# Mutating a minibinder against Som1

The target is the mitochondrial export protein Som1, from leotiomyceta.

Target sequence: MAPLTAAFPPSKLEEQIQYLPNGRRRKQPVNLKECELKELVQYKCDLDGPKEDPKSKVQCEPILRLFRKCANGLTVETTSWEAESC

Starting binder sequence: EKIYVILDKELFEDVAKSAETEGLILMMDDGYFYRVMARKIGNKMEFIVFDENGEEINRFYFILID

Structure prediction before any mutation:
Amino acid sequence: MAPLTAAFPPSKLEEQIQYLPNGRRRKQPVNLKECELKELVQYKCDLDGPKEDPKSKVQCEPILRLFRKCANGLTVETTSWEAESC
Amino acid sequence: EKIYVILDKELFEDVAKSAETEGLILMMDDGYFYRVMARKIGNKMEFIVFDENGEEINRFYFILID
């Protein structure tokens, strides 16, 4: 069985998507380029300063995240993969 | 605590469905990809991270806002 880990680096993304969570290889190979590209805007909000400090500011920053939704039902965040593939 | 806002309800529902069936792969703030299970609980999406033995090692939430 190919090793399944709780976390893997971006360099292993295309390899790891070929396997189910139980470690079995998918019957149909996944090709991310064929999956539907989806965009999501996420906001990260942090307090700039201690919570008890009245000068602390809430700052929110938009983050664009890209996903590929595949026909077999797999959804993969591809923000970094899209950047490298282009 | 960080608050995440998801603007696309259709994508949110697709992510939850994928996590229950074929799996979901999400990049975390540490720069690594994780295989996670997700489910919708009210206005939140619960993410559950499993190790290679199928044991839960982490759980966190994103908030859905239409």

All structures and outcomes described here are computed predictions, and none has been measured in an experiment.

1. What do the binder mutations I3->M and D29->M do, given that I3 only grazes the target and loop residue D29 forms a salt bridge with target K44? Predicted affinity is about the same. M3 rests against target Q42 and M29 has no lasting contact, so the salt bridge seems dispensable. The starting sequence remains the working design, on which the next mutations are made.

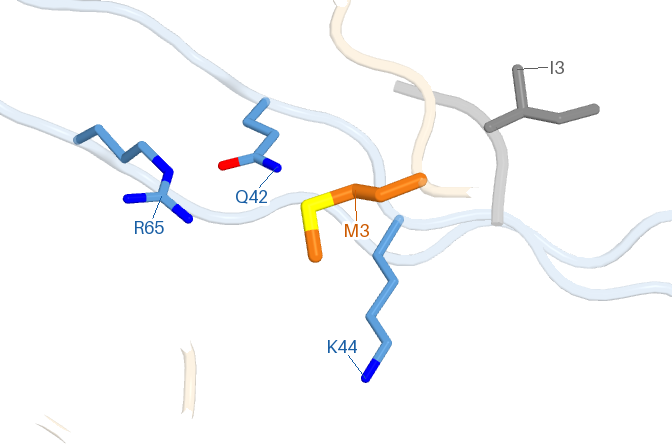
I3->M beside target Q42, K44 and R65, with the old side chain in gray, the new one in orange and target residues in blue. In every panel, a dashed line is a polar contact in that particular model; the text goes by what most predictions agree on, which may be fewer bonds.

2. In the binder's third strand, Y34 lies against target A7: what happens with Y34->I? Predicted affinity hardly moves, and the mutation is not kept. Isoleucine touches the same alanine, which suggests that this small nonpolar contact needs no aromatic ring.

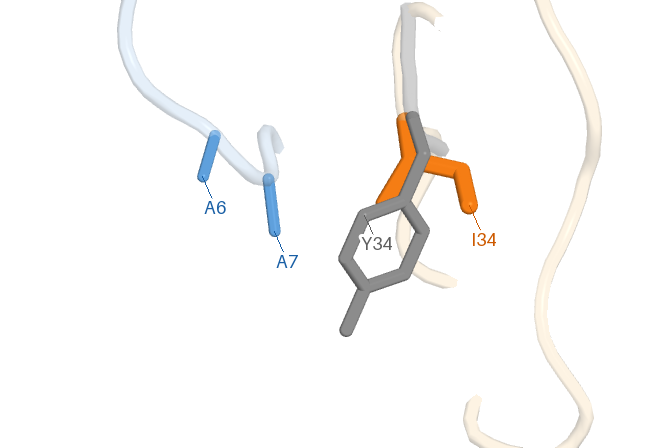
Y34->I next to target A6 and A7.

3. How does the binder respond to I3->W, at a first-strand position that skims target Y43, K44 and C45, together with V49->L, where valine has no regular target partner? Predicted affinity stays level, and the working design stands. W3 settles against target C45 to no evident benefit, while L49 remains out of contact.

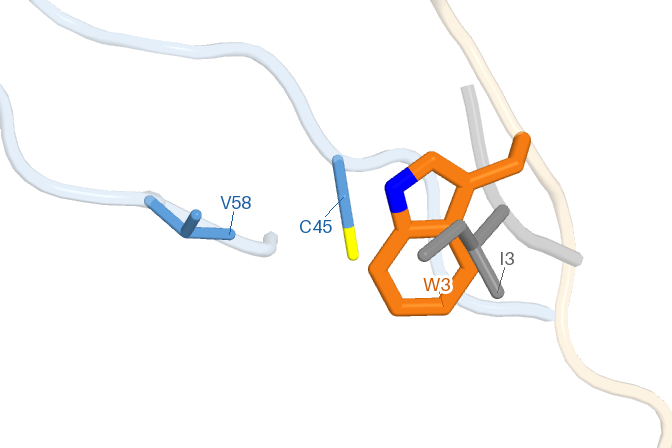
I3->W with target C45 and V58.

4. What about S18->T and M27->N? Binder S18, in the helix, hydrogen-bonds to target G73 and T75, while the backbone of M27, in the second strand, bonds to target E77. Predicted affinity is higher, and this becomes the working design. T18 keeps the G73 bond and nestles against that residue. N27 keeps its backbone bond, lies against E77 and adds a hydrogen bond to target S80. An amide plausibly suits this polar patch better than methionine, though either mutation could be responsible.

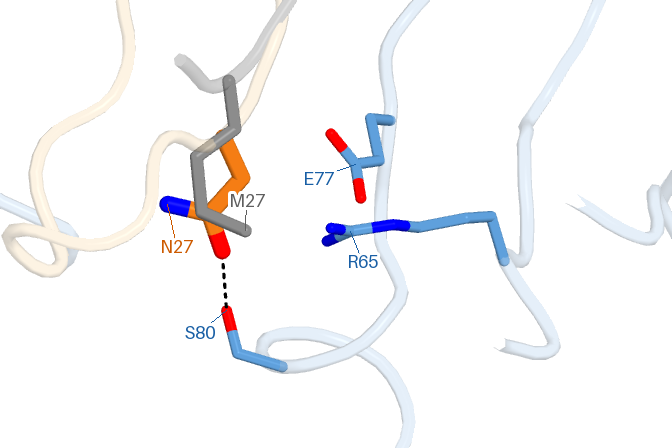
M27->N among target R65, E77 and S80.

5. Binder D8 brushes target L40, and binder T21 brushes target L20 and P21: what follows from D8->Y and T21->V? The pair lowers predicted affinity and is dropped. Y8 only just reaches target E39, V21 has no stable partner, and a backbone hydrogen bond between binder G23 and target T75 disappears. The mutated residues' own contacts do little to explain the decline.

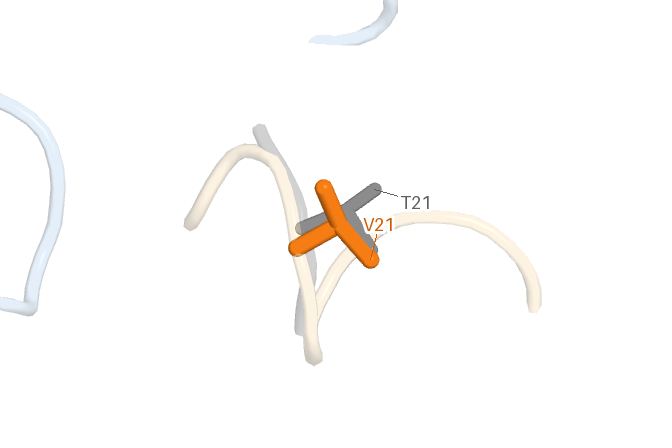
T21->V, with no target residue near enough to draw.

6. What is the effect of V15->T and G23->F, when both binder positions meet target T75, V15 by packing and G23 through a backbone hydrogen bond? Predicted affinity is lower, so neither is kept. T15 loses its contact, F23 leans on T75 without the backbone bond, and binder T18 lets go of target G73. The loop may need glycine's flexibility, or position 15 may prefer a nonpolar side chain.

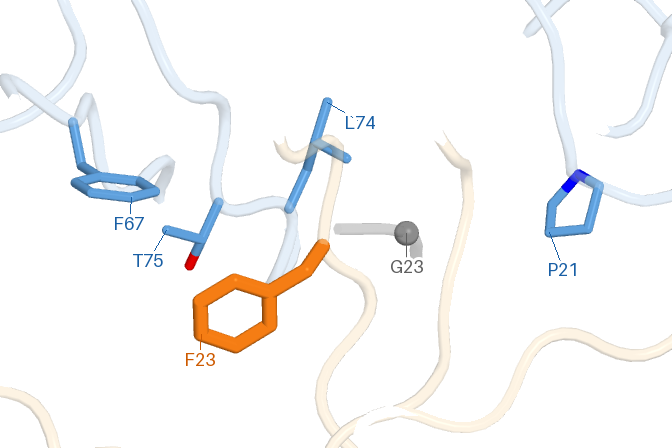
G23->F with target P21, F67, L74 and T75.

7. Binder D14 forms a salt bridge with target K69, and binder D51 sits at the fringe of target A6: do D14->E and D51->N make a difference? Predicted affinity is essentially unchanged, and the working design stays. E14 preserves the salt bridge and adds packing against K69, while N51 remains peripheral. Either acidic side chain appears able to serve this lysine.

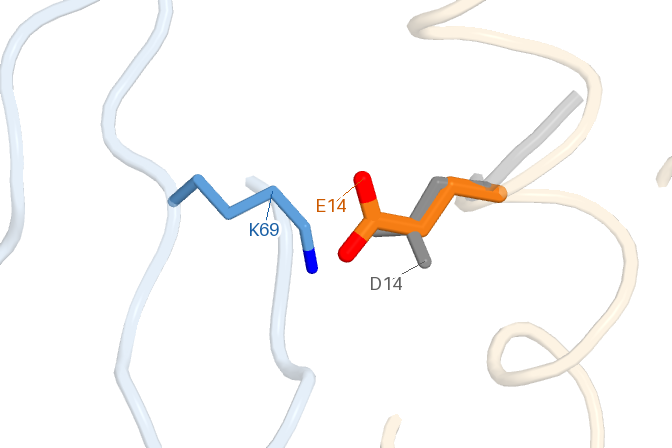
D14->E beside target K69.

8. What comes of K2->Q and F62->N, where binder K2 lightly touches target K44, C45 and D46, and binder F62 grazes target Q42? The design has much the same predicted affinity and is set aside. Neither new residue holds a target contact, and there was probably little to lose.

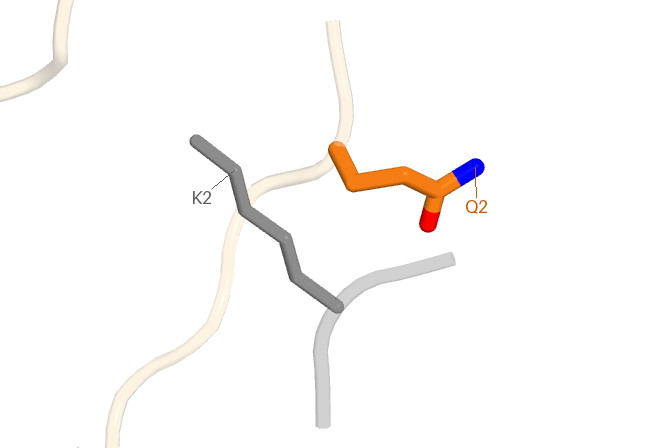
K2->Q, with the old binder overlaid on the new pose and no target residue close enough to show.

9. How do Y4->F, I25->Y and F62->E fare together? Binder Y4 and, more faintly, F62 touch target Q42, while I25 sits against target F8 and V76 and pairs its backbone with target T75 and E77. Predicted affinity comes out lower, and all three are discarded. F4 contacts target Q42 and K44, and E62 hydrogen-bonds to Q42. Y25 meets target F8 and Q16 but loses the backbone pairing, a plausible cost that cannot be separated from the other mutations.

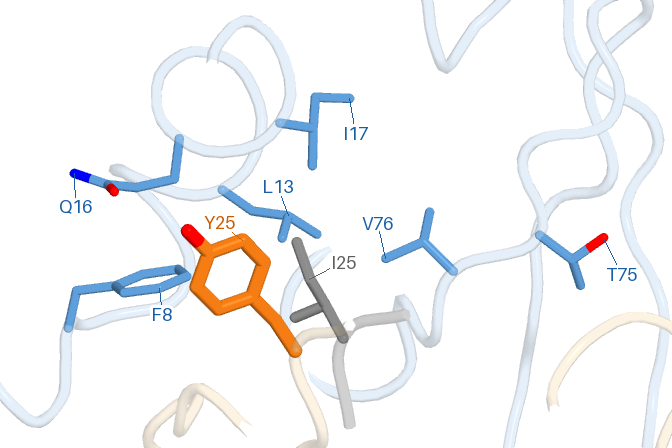
I25->Y among target F8, L13, Q16, I17, T75 and V76.

10. Binder V5 skims target V41, Q42 and Y43, while binder F33 covers target F8, P10 and L13: what do V5->Y and F33->V bring? They give higher predicted affinity, and both enter the working design. Y5 pairs its backbone with target Y43 and lies against Y43 and C45. V33 gives up L13 but retains the other contacts, including a backbone bond to F8. Closer pairing along the binder's first strand is a likely contributor, although neither mutation is tested alone.

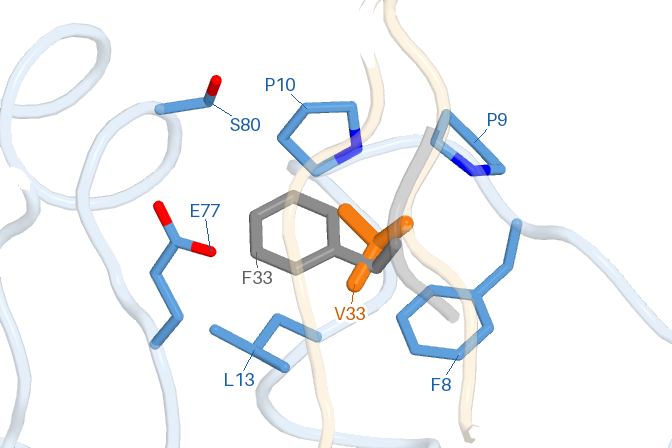
F33->V with target F8, P9, P10, L13, E77 and S80.

11. In the third strand, binder R35 hydrogen-bonds to the backbone of target Q16 and Y19, close to the like charge of target R26. What does R35->L do? Predicted affinity is far lower, and arginine stays. The binder can no longer be placed reliably on the target, so new contacts cannot be read. Leucine's side chain cannot donate hydrogen bonds, and that loss probably outweighs any relief from charge repulsion.

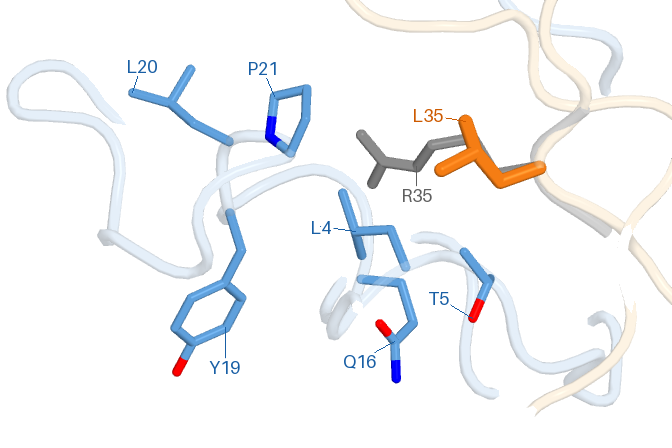
R35->L with target L4, T5, Q16, Y19, L20 and P21.

12. What if I6->V shortens a binder side chain resting on target L40 and Q42, while D51->G alters a loop residue with no persistent contact? This design has lower predicted affinity and is not adopted. V6 reaches only L40, neighboring Y5 stops packing against target Y43, and G51 stays out of contact. A looser first strand could be the cause, as could a more flexible loop.

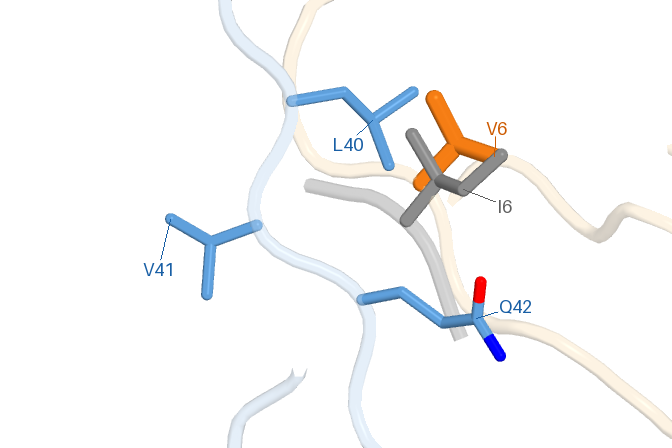
I6->V beside target L40, V41 and Q42.

13. How does the small side chain of R35->A do in place of the arginine that bonds to the backbone of target Q16 and Y19? Predicted affinity is again much lower, and the mutation is rejected. As with leucine, no dependable bound arrangement emerges. Since nonpolar replacements of different sizes both fare badly, arginine's reach and hydrogen bonding are probably what count.

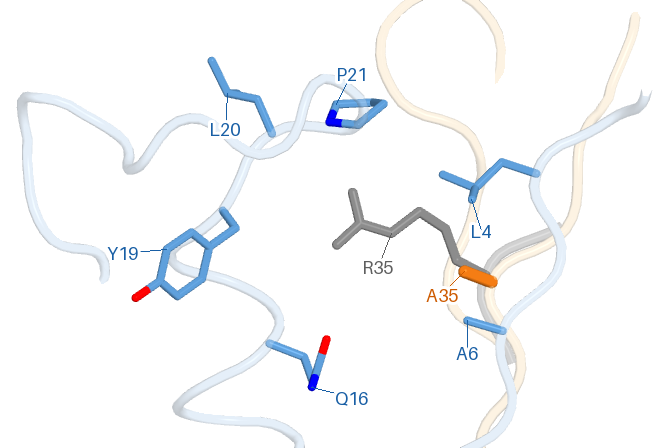
R35->A with target L4, A6, Q16, Y19, L20 and P21.

14. Binder L7, L24 and F62 now touch target Y43, F67 and Q42, respectively: what happens with L7->Y, L24->T and F62->W? Predicted affinity moves higher, and the working design takes all three. Y7 stays on Y43, T24 hydrogen-bonds to the backbone of target T75, and W62, in the fifth strand, spreads across target L40, Q42 and F67. The broad indole may cover the nonpolar surface that L24 leaves while threonine adds a polar link, but the gain belongs to the set.

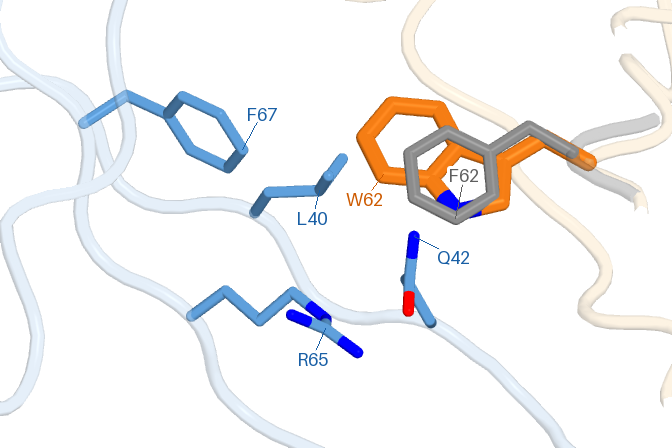
F62->W among target L40, Q42, R65 and F67.

15. What results from Y7->Q and D14->P, with binder Y7 against target Y43 and binder D14 salt-bridged to target K69? The result is lower predicted affinity, and the working design is retained. Q7 makes only glancing contact, and P14 touches target K69 and T75 without a charge to offer. Lost packing, the missing salt bridge or proline's strain on the helix could each contribute. A new salt bridge from binder E10 to target K38 evidently does not compensate.

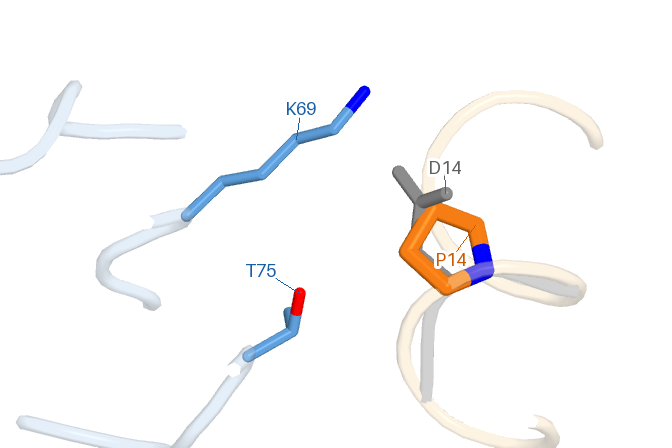
D14->P next to target K69 and T75.

16. Binder I25 lies against target F8, L13 and V76 and pairs its backbone with target E77: what does I25->F change? Predicted affinity is higher, and F25 joins the working design. The ring keeps those contacts and extends to target Q16 and I17, although binder R35 loses its hydrogen bonds to target A6 and Q16. Phenylalanine probably fills this largely nonpolar pocket more completely. Tyrosine in design 9 may have been hindered by its hydroxyl or by the accompanying mutations.

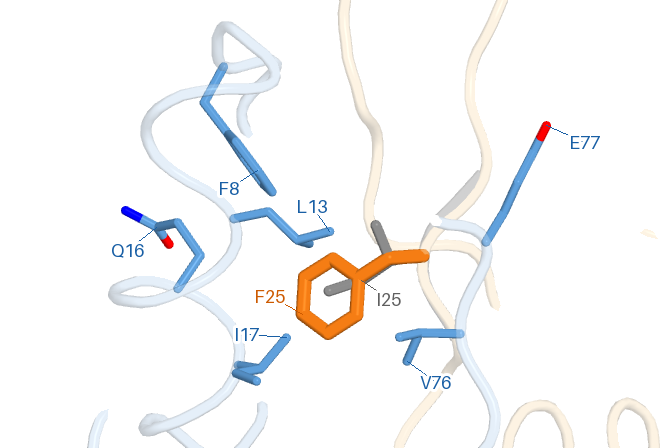
I25->F among target F8, L13, Q16, I17, V76 and E77.

17. Where do E22->F and G31->M lead, given that binder E22 touches target P21 and forms a salt bridge with target R26, while binder G31 grazes target P10? They lead to far lower predicted affinity and are left behind. F22 rests on target L20 with the salt bridge gone, and M31 hardly engages the target. Losing the charge pair is a likely cost, though replacing glycine might also strain the start of the third strand.

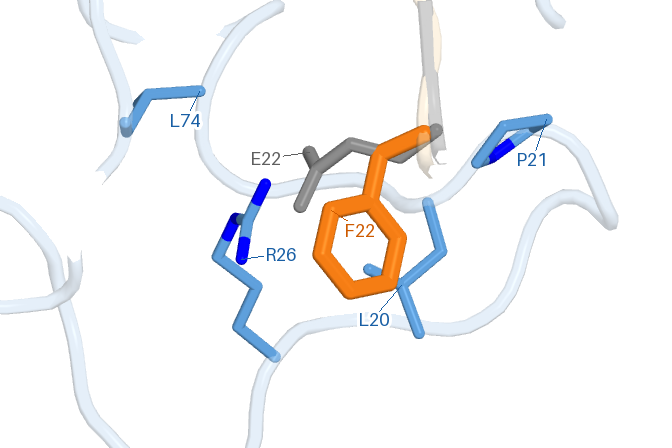
E22->F with target L20, P21, R26 and L74.

18. What do N27->S and N53->I do? Binder N27 hydrogen-bonds to target S80 and, through its backbone, to target R65 and E77, while loop residue N53 has no steady partner. Predicted affinity is sharply lower, so both asparagines stay. S27 is left hydrogen-bonding to E77 alone, and I53 makes no lasting contact. Serine may be too short to sustain the network, though an effect of I53 cannot be excluded.

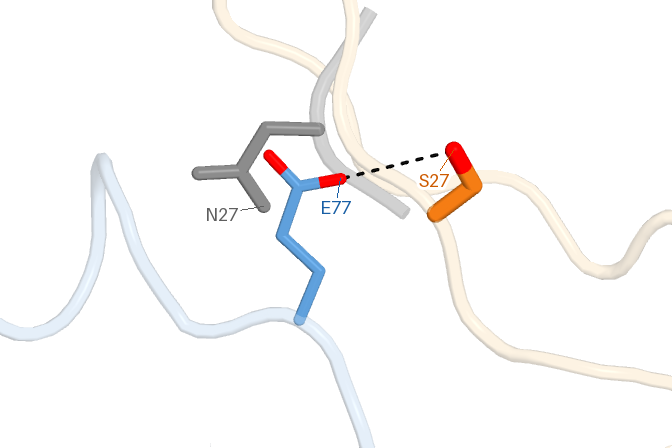
N27->S beside target E77, with the old binder overlaid on the new pose.

19. And what of N27->H alone, at the same binder position linking target R65, E77 and S80? This too gives far lower predicted affinity and is not kept. H27 hydrogen-bonds to E77, but the links to R65 and S80 vanish, as does the bond from binder T24 to target T75. Polarity alone seems insufficient: the site appears to favor the size and geometry of asparagine's amide.

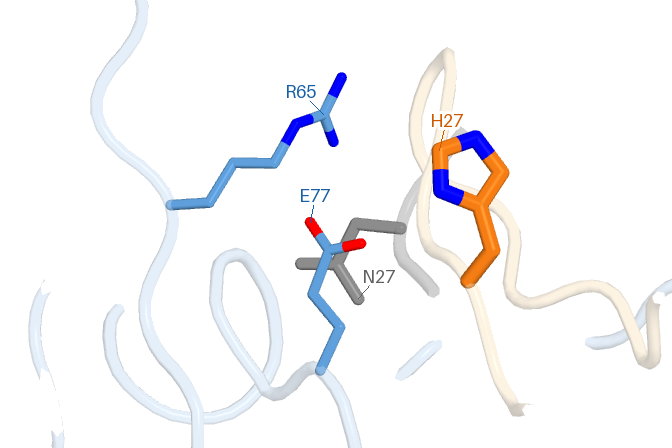
N27->H beside target R65 and E77, with the old binder overlaid on the new pose.

Design 16 is the best overall, with far higher predicted affinity than the start. It carries V5->Y, L7->Y, S18->T, L24->T, I25->F, M27->N, F33->V and F62->W.

Final binder sequence: EKIYYIYDKELFEDVAKTAETEGTFLNMDDGYVYRVMARKIGNKMEFIVFDENGEEINRFYWILID

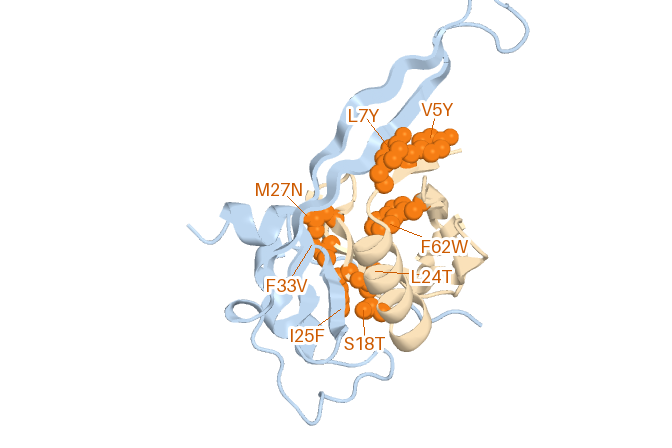
The final complex, with the target in pale blue, the binder in pale orange and side chains that differ from the start as orange spheres.

So what does Som1 want from a binder? The clearest predictions come from single mutations. They favor phenylalanine at binder position 25, in the pocket formed by target F8, L13, Q16, I17 and V76; asparagine at 27, bonding to target R65, E77 and S80; and arginine at 35, reaching the target backbone at Y19.

Combined mutations give less certain support to aromatic residues at binder positions 5 and 7, against target Y43, and tryptophan at 62, over target L40, Q42 and F67. The favored designs also have isoleucine at 6, threonines at 18 and 24 that bond to the target backbone, and acidic residues at 14 and 22 facing target K69 and R26.

The predictions argue against a nonpolar residue at binder position 35, a serine or histidine at 27, and combinations that remove those helix salt bridges or break backbone pairing with target T75 and E77. They show little reward for extra bulk at the margins, such as at binder position 3.